# Shaping a nanobody against Takifugu twinfilin-1-like

A surface that mixes charged and greasy groups asks two things of a binder: it must cover nonpolar side chains, and it must offer partners to any charges it removes from water. This site on the twinfilin-1-like protein of Takifugu poses that problem, with glutamates, lysines and aromatic rings spread across helix, strand and loop. All structures and binding outcomes described here are computed, and none comes from an experiment.

Target sequence: MFKGMDVPVGQELKDLFAKFFNGDKYGVIKITIQENELWAGSFKEFTESRDQDIESAVLPLLDDDASCYILYRLGFPGSGYYLWVYLCWVPVQISKGEKMMYLSSRAKLREEFGSGFIFREFNPETKEEVVSGFESILADWQRKNGRS

Starting nanobody sequence: QVQLQESGGGLVMTGGSLRLSCAVSGRSLSRYVTAWFRQAPGKEREFVSGMNGSGSTTYSADSVKDRFTISRDKTKNTVYLQMNSLKPEDTAVYYCAAVALRPDFVPTDIELFLYWGQGTQVTVSS

The predicted pose of the binder on its target:
Amino acid sequence: MFKGMDVPVGQELKDLFAKFFNGDKYGVIKITIQENELWAGSFKEFTESRDQDIESAVLPLLDDDASCYILYRLGFPGSGYYLWVYLCWVPVQISKGEKMMYLSSRAKLREEFGSGFIFREFNPETKEEVVSGFESILADWQRKNGRS
Amino acid sequence: QVQLQESGGGLVMTGGSLRLSCAVSGRSLSRYVTAWFRQAPGKEREFVSGMNGSGSTTYSADSVKDRFTISRDKTKNTVYLQMNSLKPEDTAVYYCAAVALRPDFVPTDIELFLYWGQGTQVTVSS
């Protein structure tokens, strides 16, 4: 029996995603599974400049005893839309059942967000892995898109 | 899908009280951050008071936090704004707004709110 996404819940999440795609203000979205449904819970405003540091933008959203998804907005790629990093936070302290629920649900969220908007995805289990993974991904992003 | 309808506005004397209601239909109000915004003549719409979907957190703008209280009745699927000690500066159209977010806090950014009622006029006379 799949109790995945109700159509009304799916549209409201899509409405939120459309708001995030079309705006420049918010660059991080935290999503959790609640009652076997995907819910947007927290988000982070990017002010200009340097407010994109992982220590201020992402790490505060990660609970050591709970899983979540994070969508993090990269800079403009020149195609008229932003690309995003998609991470599935599965900390070492959670149950194997919760870990499998979050890992197996990755594809559904990716499809609802729009797979073509995802530059990279990864599934860190420690905050050190979050930082090092983002550092690697951002370096790749800058190498591929950073010339003017 | 979700529909919001305000009621309870009207004319009231300075120092008086008024309670606004926002009937939520189509979905349980527990799925939304709900908030009241207001727009006085010639001014931008501003946040007044809001509540997260669980009801665990409320937040009110500094200008009203000691006078206005947001609450809800889950059996009626209705959000309320109790407005006490009203001042002429409180004269505005009051709007109920909602967004399907489940944060532990109350967001106040008007651009996040995707669903809106039609507004109800509150006029505070001297």
């Amino acid at each position: 029996m799949f109790k995945g996404m109700d159509v009304p819940v799916g549209q409201e999440l899509k409405d939120l995603f459309a708001k995030f795609f079309n705006g420049d203000k918010y660059g991080v979205i935290k999503i959790t599974i609640q009652e076997n449904e995907l819910w947007a819970g927290s988000f982070k405003e990017f002010t200009e400049s340097r407010d994109q540091d992982i220590e201020s933008a992402v790490l505060p959203l990660l609970d050591d005893d709970a899983s979540c998804y994070i969508l993090y907005r990269l800079g403009f790629p020149g195609s008229g839309y932003y690309l995003w990093v998609y991470l599935c936070w599965v900390p070492v302290q959670i149950s194997k059942g919760e870990k499998m629920m979050y890992l197996s649900s990755r594809a559904k969220l990716r499809e609802e967000f729009g797979s073509g908007f995802i530059f990279r995805e990864f599934n860190p289990e420690t905050k050190e892995e979050v930082v090092s993974g983002f550092e690697s991904i951002l370096a790749d992003w800058q190498r591929k898109n950073g010339r003017s | 899908q979700v529909q919001l309808q305000e009621s309870g506005g009207g004319l009231v004397m300075t120092g008086g009280s008024l309670r606004l209601s926002c009937a939520v239909s189509g979905r349980s109000l527990s799925r939304y951050v709900t908030a009241w915004f207001r727009q006085a003549p010639g001014k931008e719409r501003e946040f007044v008071s809001g509540m997260n979907g669980s009801g665990s957190t409320t937040y009110s703008a500094d200008s009203v936090k000691d006078r206005f209280t947001i609450s809800r009745d889950k059996t009626k699927n209705t959000v309320y704004l109790q407005m006490n000690s009203l001042k002429p500066e409180d004269t505005a159209v009051y709007y109920c707004a909602a967004v399907a977010l489940r944060p532990d806090f109350v967001p106040t950014d008007i651009e996040l709110f995707l669903y809106w009622g039609q507004g109800t006029q509150v006029t505070v006379s001297s």

Residues are numbered sequentially along each chain, without an antibody numbering scheme. At the start, the binder's CDR1 loop forms salt bridges from Arg31 to target Glu12 and Glu37. In its CDR3 loop, Leu101, Phe105 and Leu112 gather around target Phe43, Arg102 pairs its backbone with that of target Ala40, and Asp109 meets target Lys25. Each candidate makes one change to the working design, the best so far, and is compared with it.

## 1. Pro103→Ser

Pro103→Ser, in the binder's CDR3, is predicted to be helpful. Both residues only graze target Gly41, and the differences appear elsewhere. Binder Ala100, Leu101 and Arg102 gain packing against target Trp39, Gly41 and Gln34, respectively, while Arg31 loses its salt bridge to target Glu12 and Leu101 leaves target Leu16. Proline's ring restricts the backbone, so removing it may let the loop settle differently. Ser103 enters the working design.

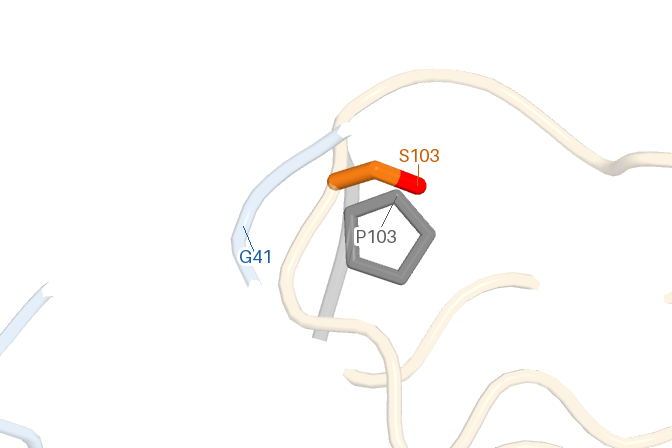
Pro103→Ser beside target Gly41, with the old side chain in gray, the new one in orange and the target in blue. In every panel, a dashed line is a polar contact in that particular model; the text goes by what most predictions agree on, which may be fewer bonds.

## 2. Tyr32→Thr

With Tyr32→Thr in CDR1, the modelled interface deteriorates sharply. The tyrosine lies against target Glu12 and hydrogen-bonds to it, whereas the candidate cannot be placed reliably on the target. Threonine keeps a hydroxyl, but probably lacks the reach and broad surface of the ring. Tyr32 stays.

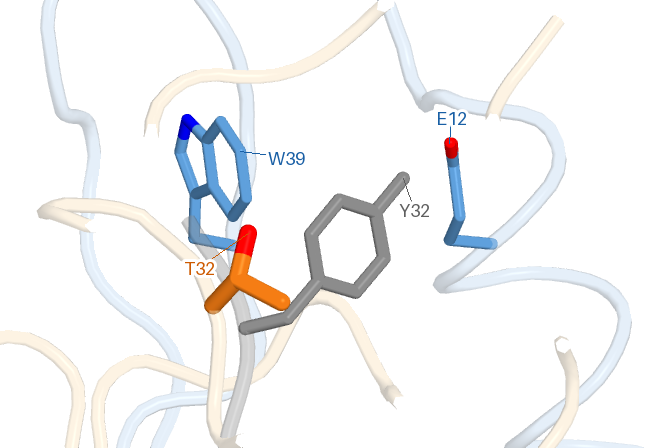
Tyr32→Thr, shown with target Glu12 and Trp39.

## 3. Ser103→Lys

Ser103→Lys in CDR3 gives a far poorer predicted binder. Serine makes only glancing contact with target Gly41, so lost contacts do little to explain the result, and the lysine's position is uncertain. A long, charged side chain may be hard to accommodate beside this target strand. Serine is retained.

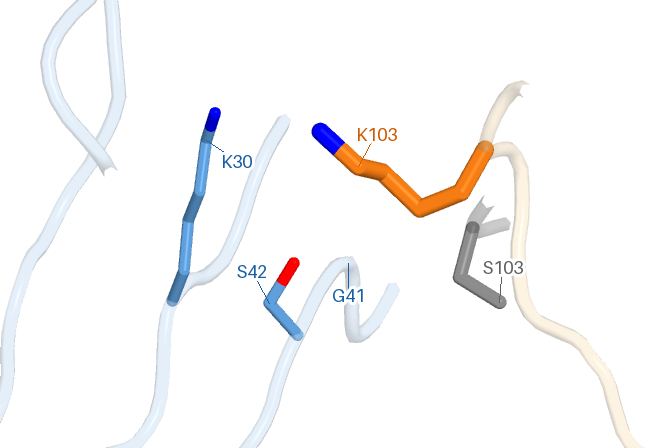
Ser103→Lys near target Lys30, Gly41 and Ser42.

## 4. Tyr32→Arg

The CDR1 change Tyr32→Arg is expected to hurt badly. Arginine could in principle replace the tyrosine's hydrogen bond to target Glu12 with a salt bridge, yet no dependable binding arrangement emerges. Complementary charge seems a poor substitute for the rigid ring, and a further positive charge next to binder Arg31 may carry its own cost. The change is dropped.

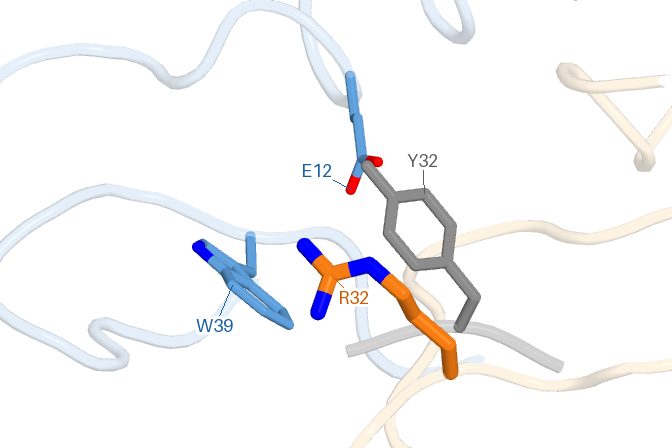
Tyr32→Arg alongside target Glu12 and Trp39.

## 5. Arg27→Tyr

The candidate carrying Arg27→Tyr in CDR1 is predicted to bind much more weakly. In the working design, Arg27 forms salt bridges with target Glu12 on the helix and Glu37 on a strand. The altered complex is too uncertain to read, but a neutral tyrosine cannot balance these carboxylates, which plausibly accounts for the loss. Arg27 remains.

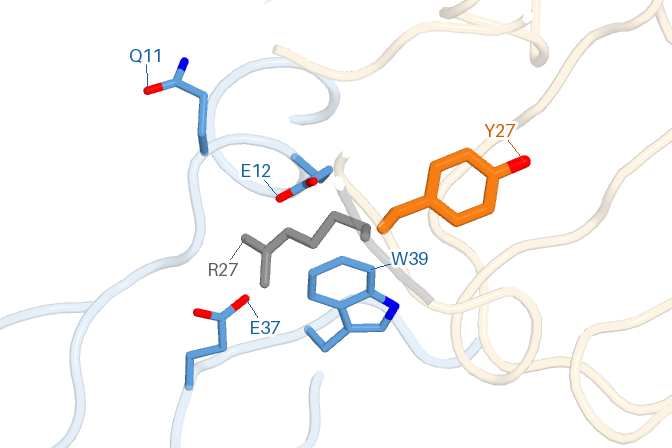
Arg27→Tyr, overlaid on the earlier design's pose, with target Gln11, Glu12, Glu37 and Trp39.

## 6. Ala100→Lys

Ala100→Lys in CDR3 is predicted to be very harmful. Alanine's methyl group tucks against target Glu12 and Trp39, and with lysine the binder has no well-defined placement. Although the neighbourhood is acidic, there may simply be too little room for the longer chain. The working design keeps alanine.

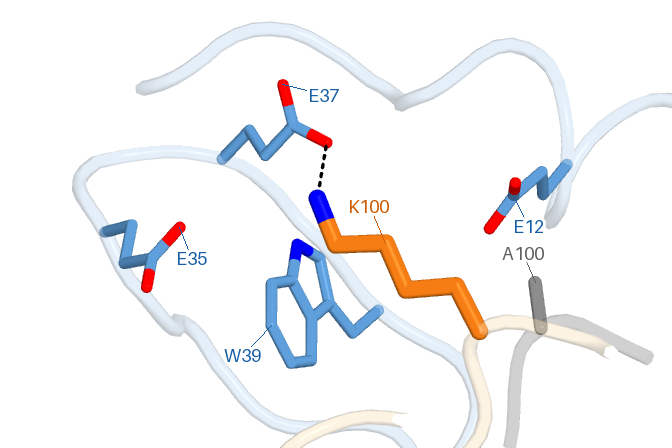
Ala100→Lys among target Glu12, Glu35, Glu37 and Trp39.

## 7. Leu101→Ala

With Leu101→Ala in CDR3, the modelled interface improves. Leucine touches target Ala40, Gly41 and Phe43, while alanine keeps only the contact with Ala40. Meanwhile, binder Pro107 comes to rest on target Phe43. Trimming the side chain may let the loop as a whole sit better along the strand, even though this residue touches less. Ala101 is carried forward with Ser103.

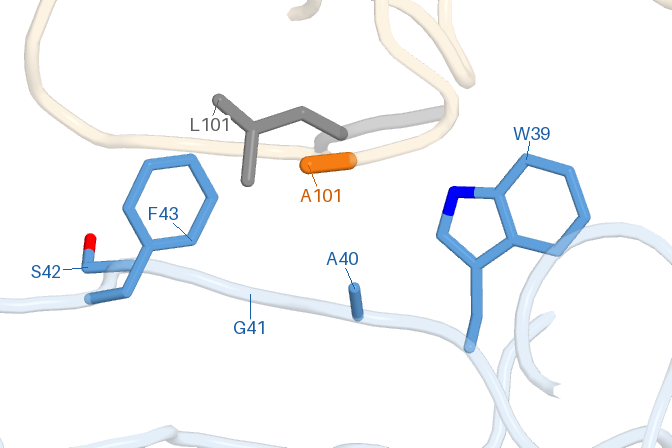
Leu101→Ala beside the target segment from Trp39 to Phe43.

## 8. Asp109→Ser

Asp109→Ser in CDR3 greatly weakens predicted binding. The aspartate engages a target loop through a salt bridge to Lys25 and a hydrogen bond to Tyr26; the serine candidate yields no trustworthy contacts. Serine can hydrogen-bond, but it is shorter and uncharged, so losing the ion pair is a likely cause. Asp109 is kept.

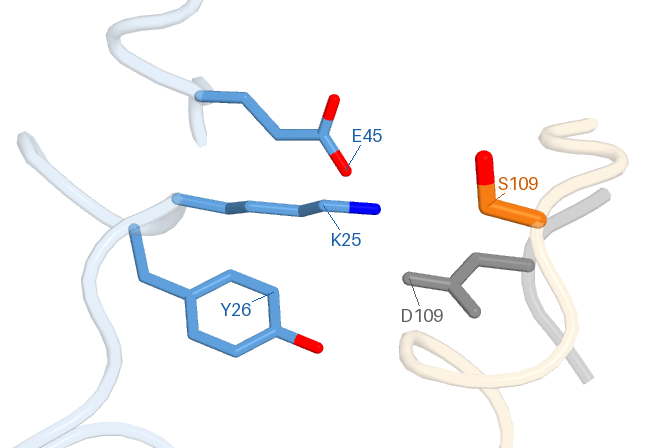
Asp109→Ser with target Lys25, Tyr26 and Glu45.

## 9. Arg31→Pro

Arg31→Pro in CDR1 is expected to do considerable harm. By now, Arg31 forms salt bridges with target Glu35 and Glu37 and lies against both and against Trp39. It also makes backbone-mediated hydrogen bonds with target Gln34 and Trp39. Proline removes the charge and the backbone NH and constrains the loop, any of which could explain why the candidate finds no convincing fit. Arginine stays.

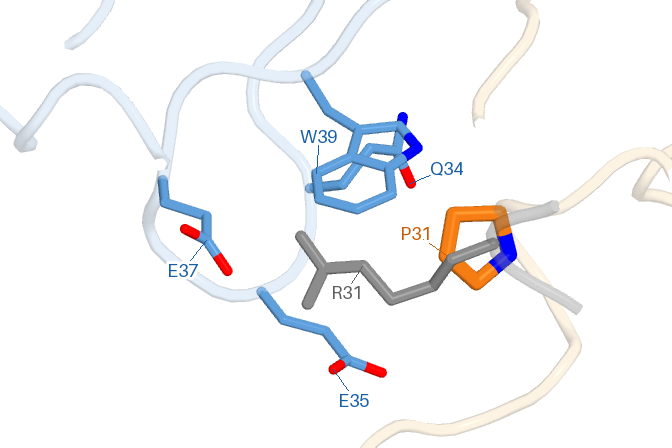
Arg31→Pro, superimposed on the earlier design's pose, with target Gln34, Glu35, Glu37 and Trp39.

## 10. Leu112→Gly

Leu112→Gly in CDR3 makes the nanobody a much poorer predicted binder. Leucine covers an aromatic cluster of target Phe20, Tyr26 and Phe43, and without it the binding geometry is unresolved. Glycine presumably leaves those rings uncovered and also loosens the loop. The change is discarded.

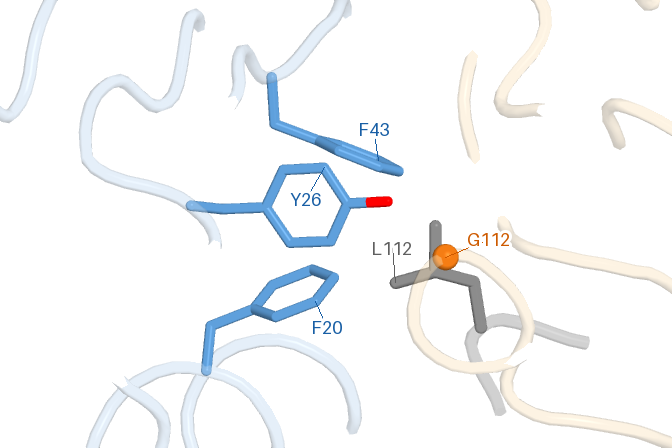
Leu112→Gly facing target Phe20, Tyr26 and Phe43.

## 11. Arg27→Val

After Arg27→Val in CDR1, the modelled interface deteriorates severely. Arginine here pairs with target Glu12 and Glu37 and leans on Trp39, while valine's contacts cannot be assigned with confidence. A large aromatic residue and a small branched one have now fared alike, suggesting that this position depends on positive charge at the end of a long chain. Arg27 is retained.

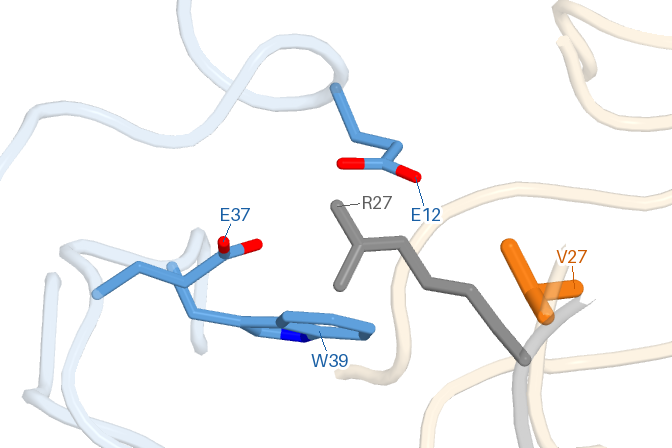
Arg27→Val near target Glu12, Glu37 and Trp39.

## 12. Arg102→Lys

With Arg102→Lys in CDR3, the nanobody is predicted to bind far more tightly. Lysine preserves arginine's packing against target Gln34 and its backbone-to-backbone hydrogen bond with target Ala40, and adds a hydrogen bond to Gln34. Elsewhere, binder Glu111 gains contact with target Phe20, binder Asp109 loses its hydrogen bond to target Tyr26, and binder Leu114 parts from target Asp15.

The charge is unchanged, so the advantage probably lies in shape: a compact ammonium group may suit the glutamine better than a broad guanidinium does. Lys102 joins Ala101 and Ser103 in the working design.

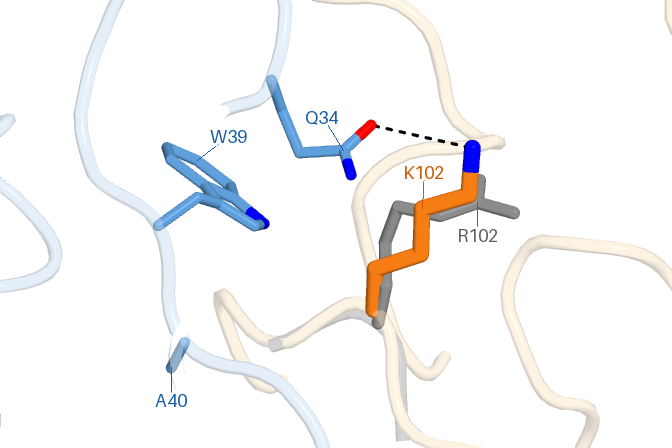
Arg102→Lys with target Gln34, Trp39 and Ala40.

## 13. Ser103→Ile

Ser103→Ile in CDR3 is predicted to be strongly harmful. Isoleucine packs against target Gly41 and Ser42, which serine merely brushes, and binder Tyr32, Asp109 and Leu114 regain contacts with target Glu12, Tyr26 and Asp15, respectively. However, binder Lys102 loses its hydrogen bond to target Gln34, and target Ser42 loses both a backbone hydrogen bond with binder Asp104 and packing from binder Phe105. The branched side chain may push its neighbours out of position, costing more than the new contacts return. Ser103 stays.

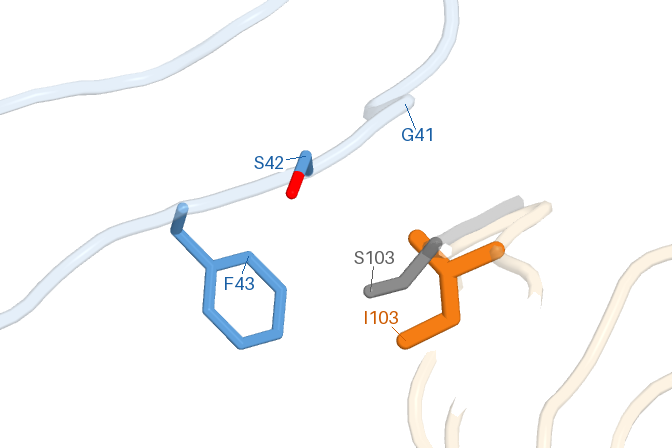
Ser103→Ile beside target Gly41, Ser42 and Phe43.

## 14. Ala101→Trp

The CDR3 change Ala101→Trp is expected to hurt substantially. Alanine rests on target Ala40, whereas the tryptophan candidate has no reliable docked structure. Together with the earlier preference for alanine over leucine, this suggests that bulk here keeps the loop from seating against the strand. Alanine remains.

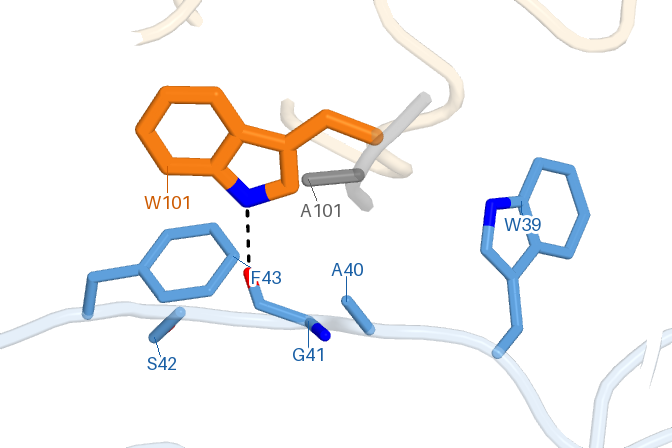
Ala101→Trp along target residues Trp39 to Phe43.

## 15. Asp109→His

Asp109→His in CDR3 produces a far weaker predicted binder. The aspartate's remaining contact is its salt bridge to target Lys25, and the histidine candidate cannot be positioned with any assurance. Histidine is larger and mostly neutral at physiological pH, so it is unlikely to replace a carboxylate as the lysine's partner. The change is not adopted.

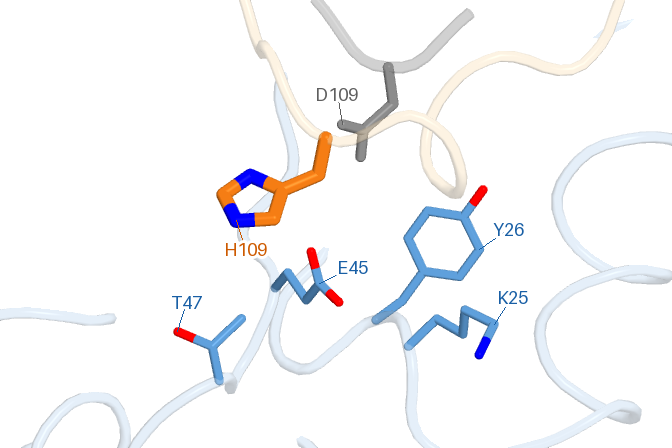
Asp109→His with target Lys25, Tyr26, Glu45 and Thr47.

## 16. Asp109→Gly

With Asp109→Gly in CDR3, predicted binding falls steeply. Glycine has no side chain to pair with target Lys25, and the modelled complex is ill-defined. Crowding by the new side chain cannot be the cause here, so the missing negative charge is the simplest explanation common to serine, histidine and glycine. Asp109 stays.

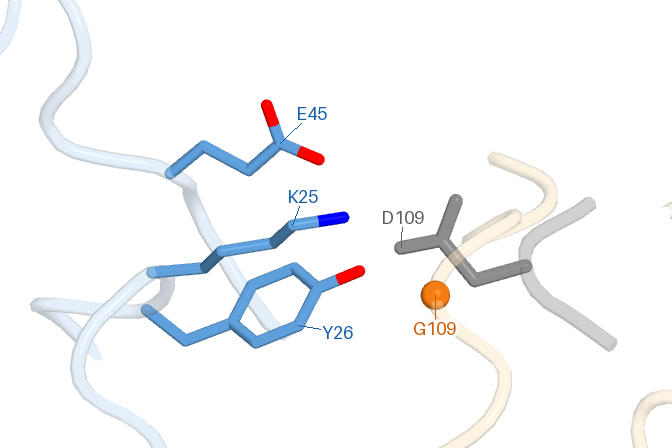
Asp109→Gly near target Lys25, Tyr26, Glu45 and Thr47.

## The resulting design

Candidate 12 is the best overall. It combines Leu101→Ala, Arg102→Lys and Pro103→Ser and is a far better predicted binder than the starting nanobody, with a confidently modelled interface.

Final sequence: QVQLQESGGGLVMTGGSLRLSCAVSGRSLSRYVTAWFRQAPGKEREFVSGMNGSGSTTYSADSVKDRFTISRDKTKNTVYLQMNSLKPEDTAVYYCAAVAAKSDFVPTDIELFLYWGQGTQVTVSS

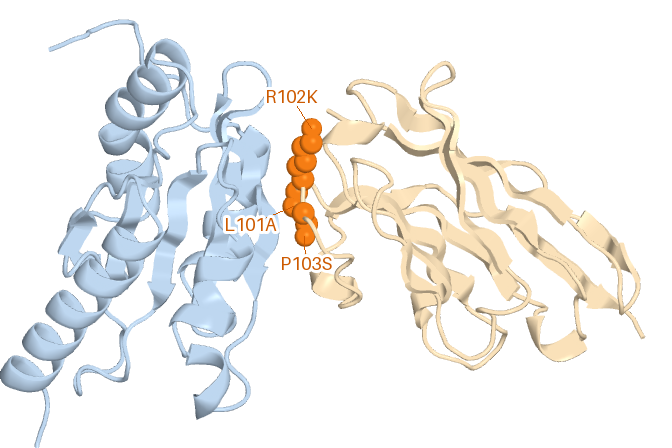
The whole final complex, with the target in pale blue, the binder in pale orange and the side chains that differ from the start as orange spheres.

## What this target wants from a binder

The predictions favor matched charges together with nonpolar cover for the target's rings. Binder Arg27 and Arg31 supply long, positive side chains for the acidic patch of target Glu12, Glu35 and Glu37, and binder Asp109 supplies a negative one for target Lys25. Binder Leu112 covers target Phe20, Tyr26 and Phe43, while binder Tyr32, which ends up against target Trp39, is preferred to threonine or arginine.

Along the target strand from Trp39 to Phe43, the predictions favor small binder residues: alanine at 100 and 101 and serine at 103. Between them, lysine at 102 hydrogen-bonds to target Gln34 while its backbone pairs with target Ala40. The changes to avoid, on this computed evidence, are adding bulk at binder positions 100, 101 or 103, removing the charge at 27, 31 or 109, and giving up the ring at 32 or the hydrophobic side chain at 112.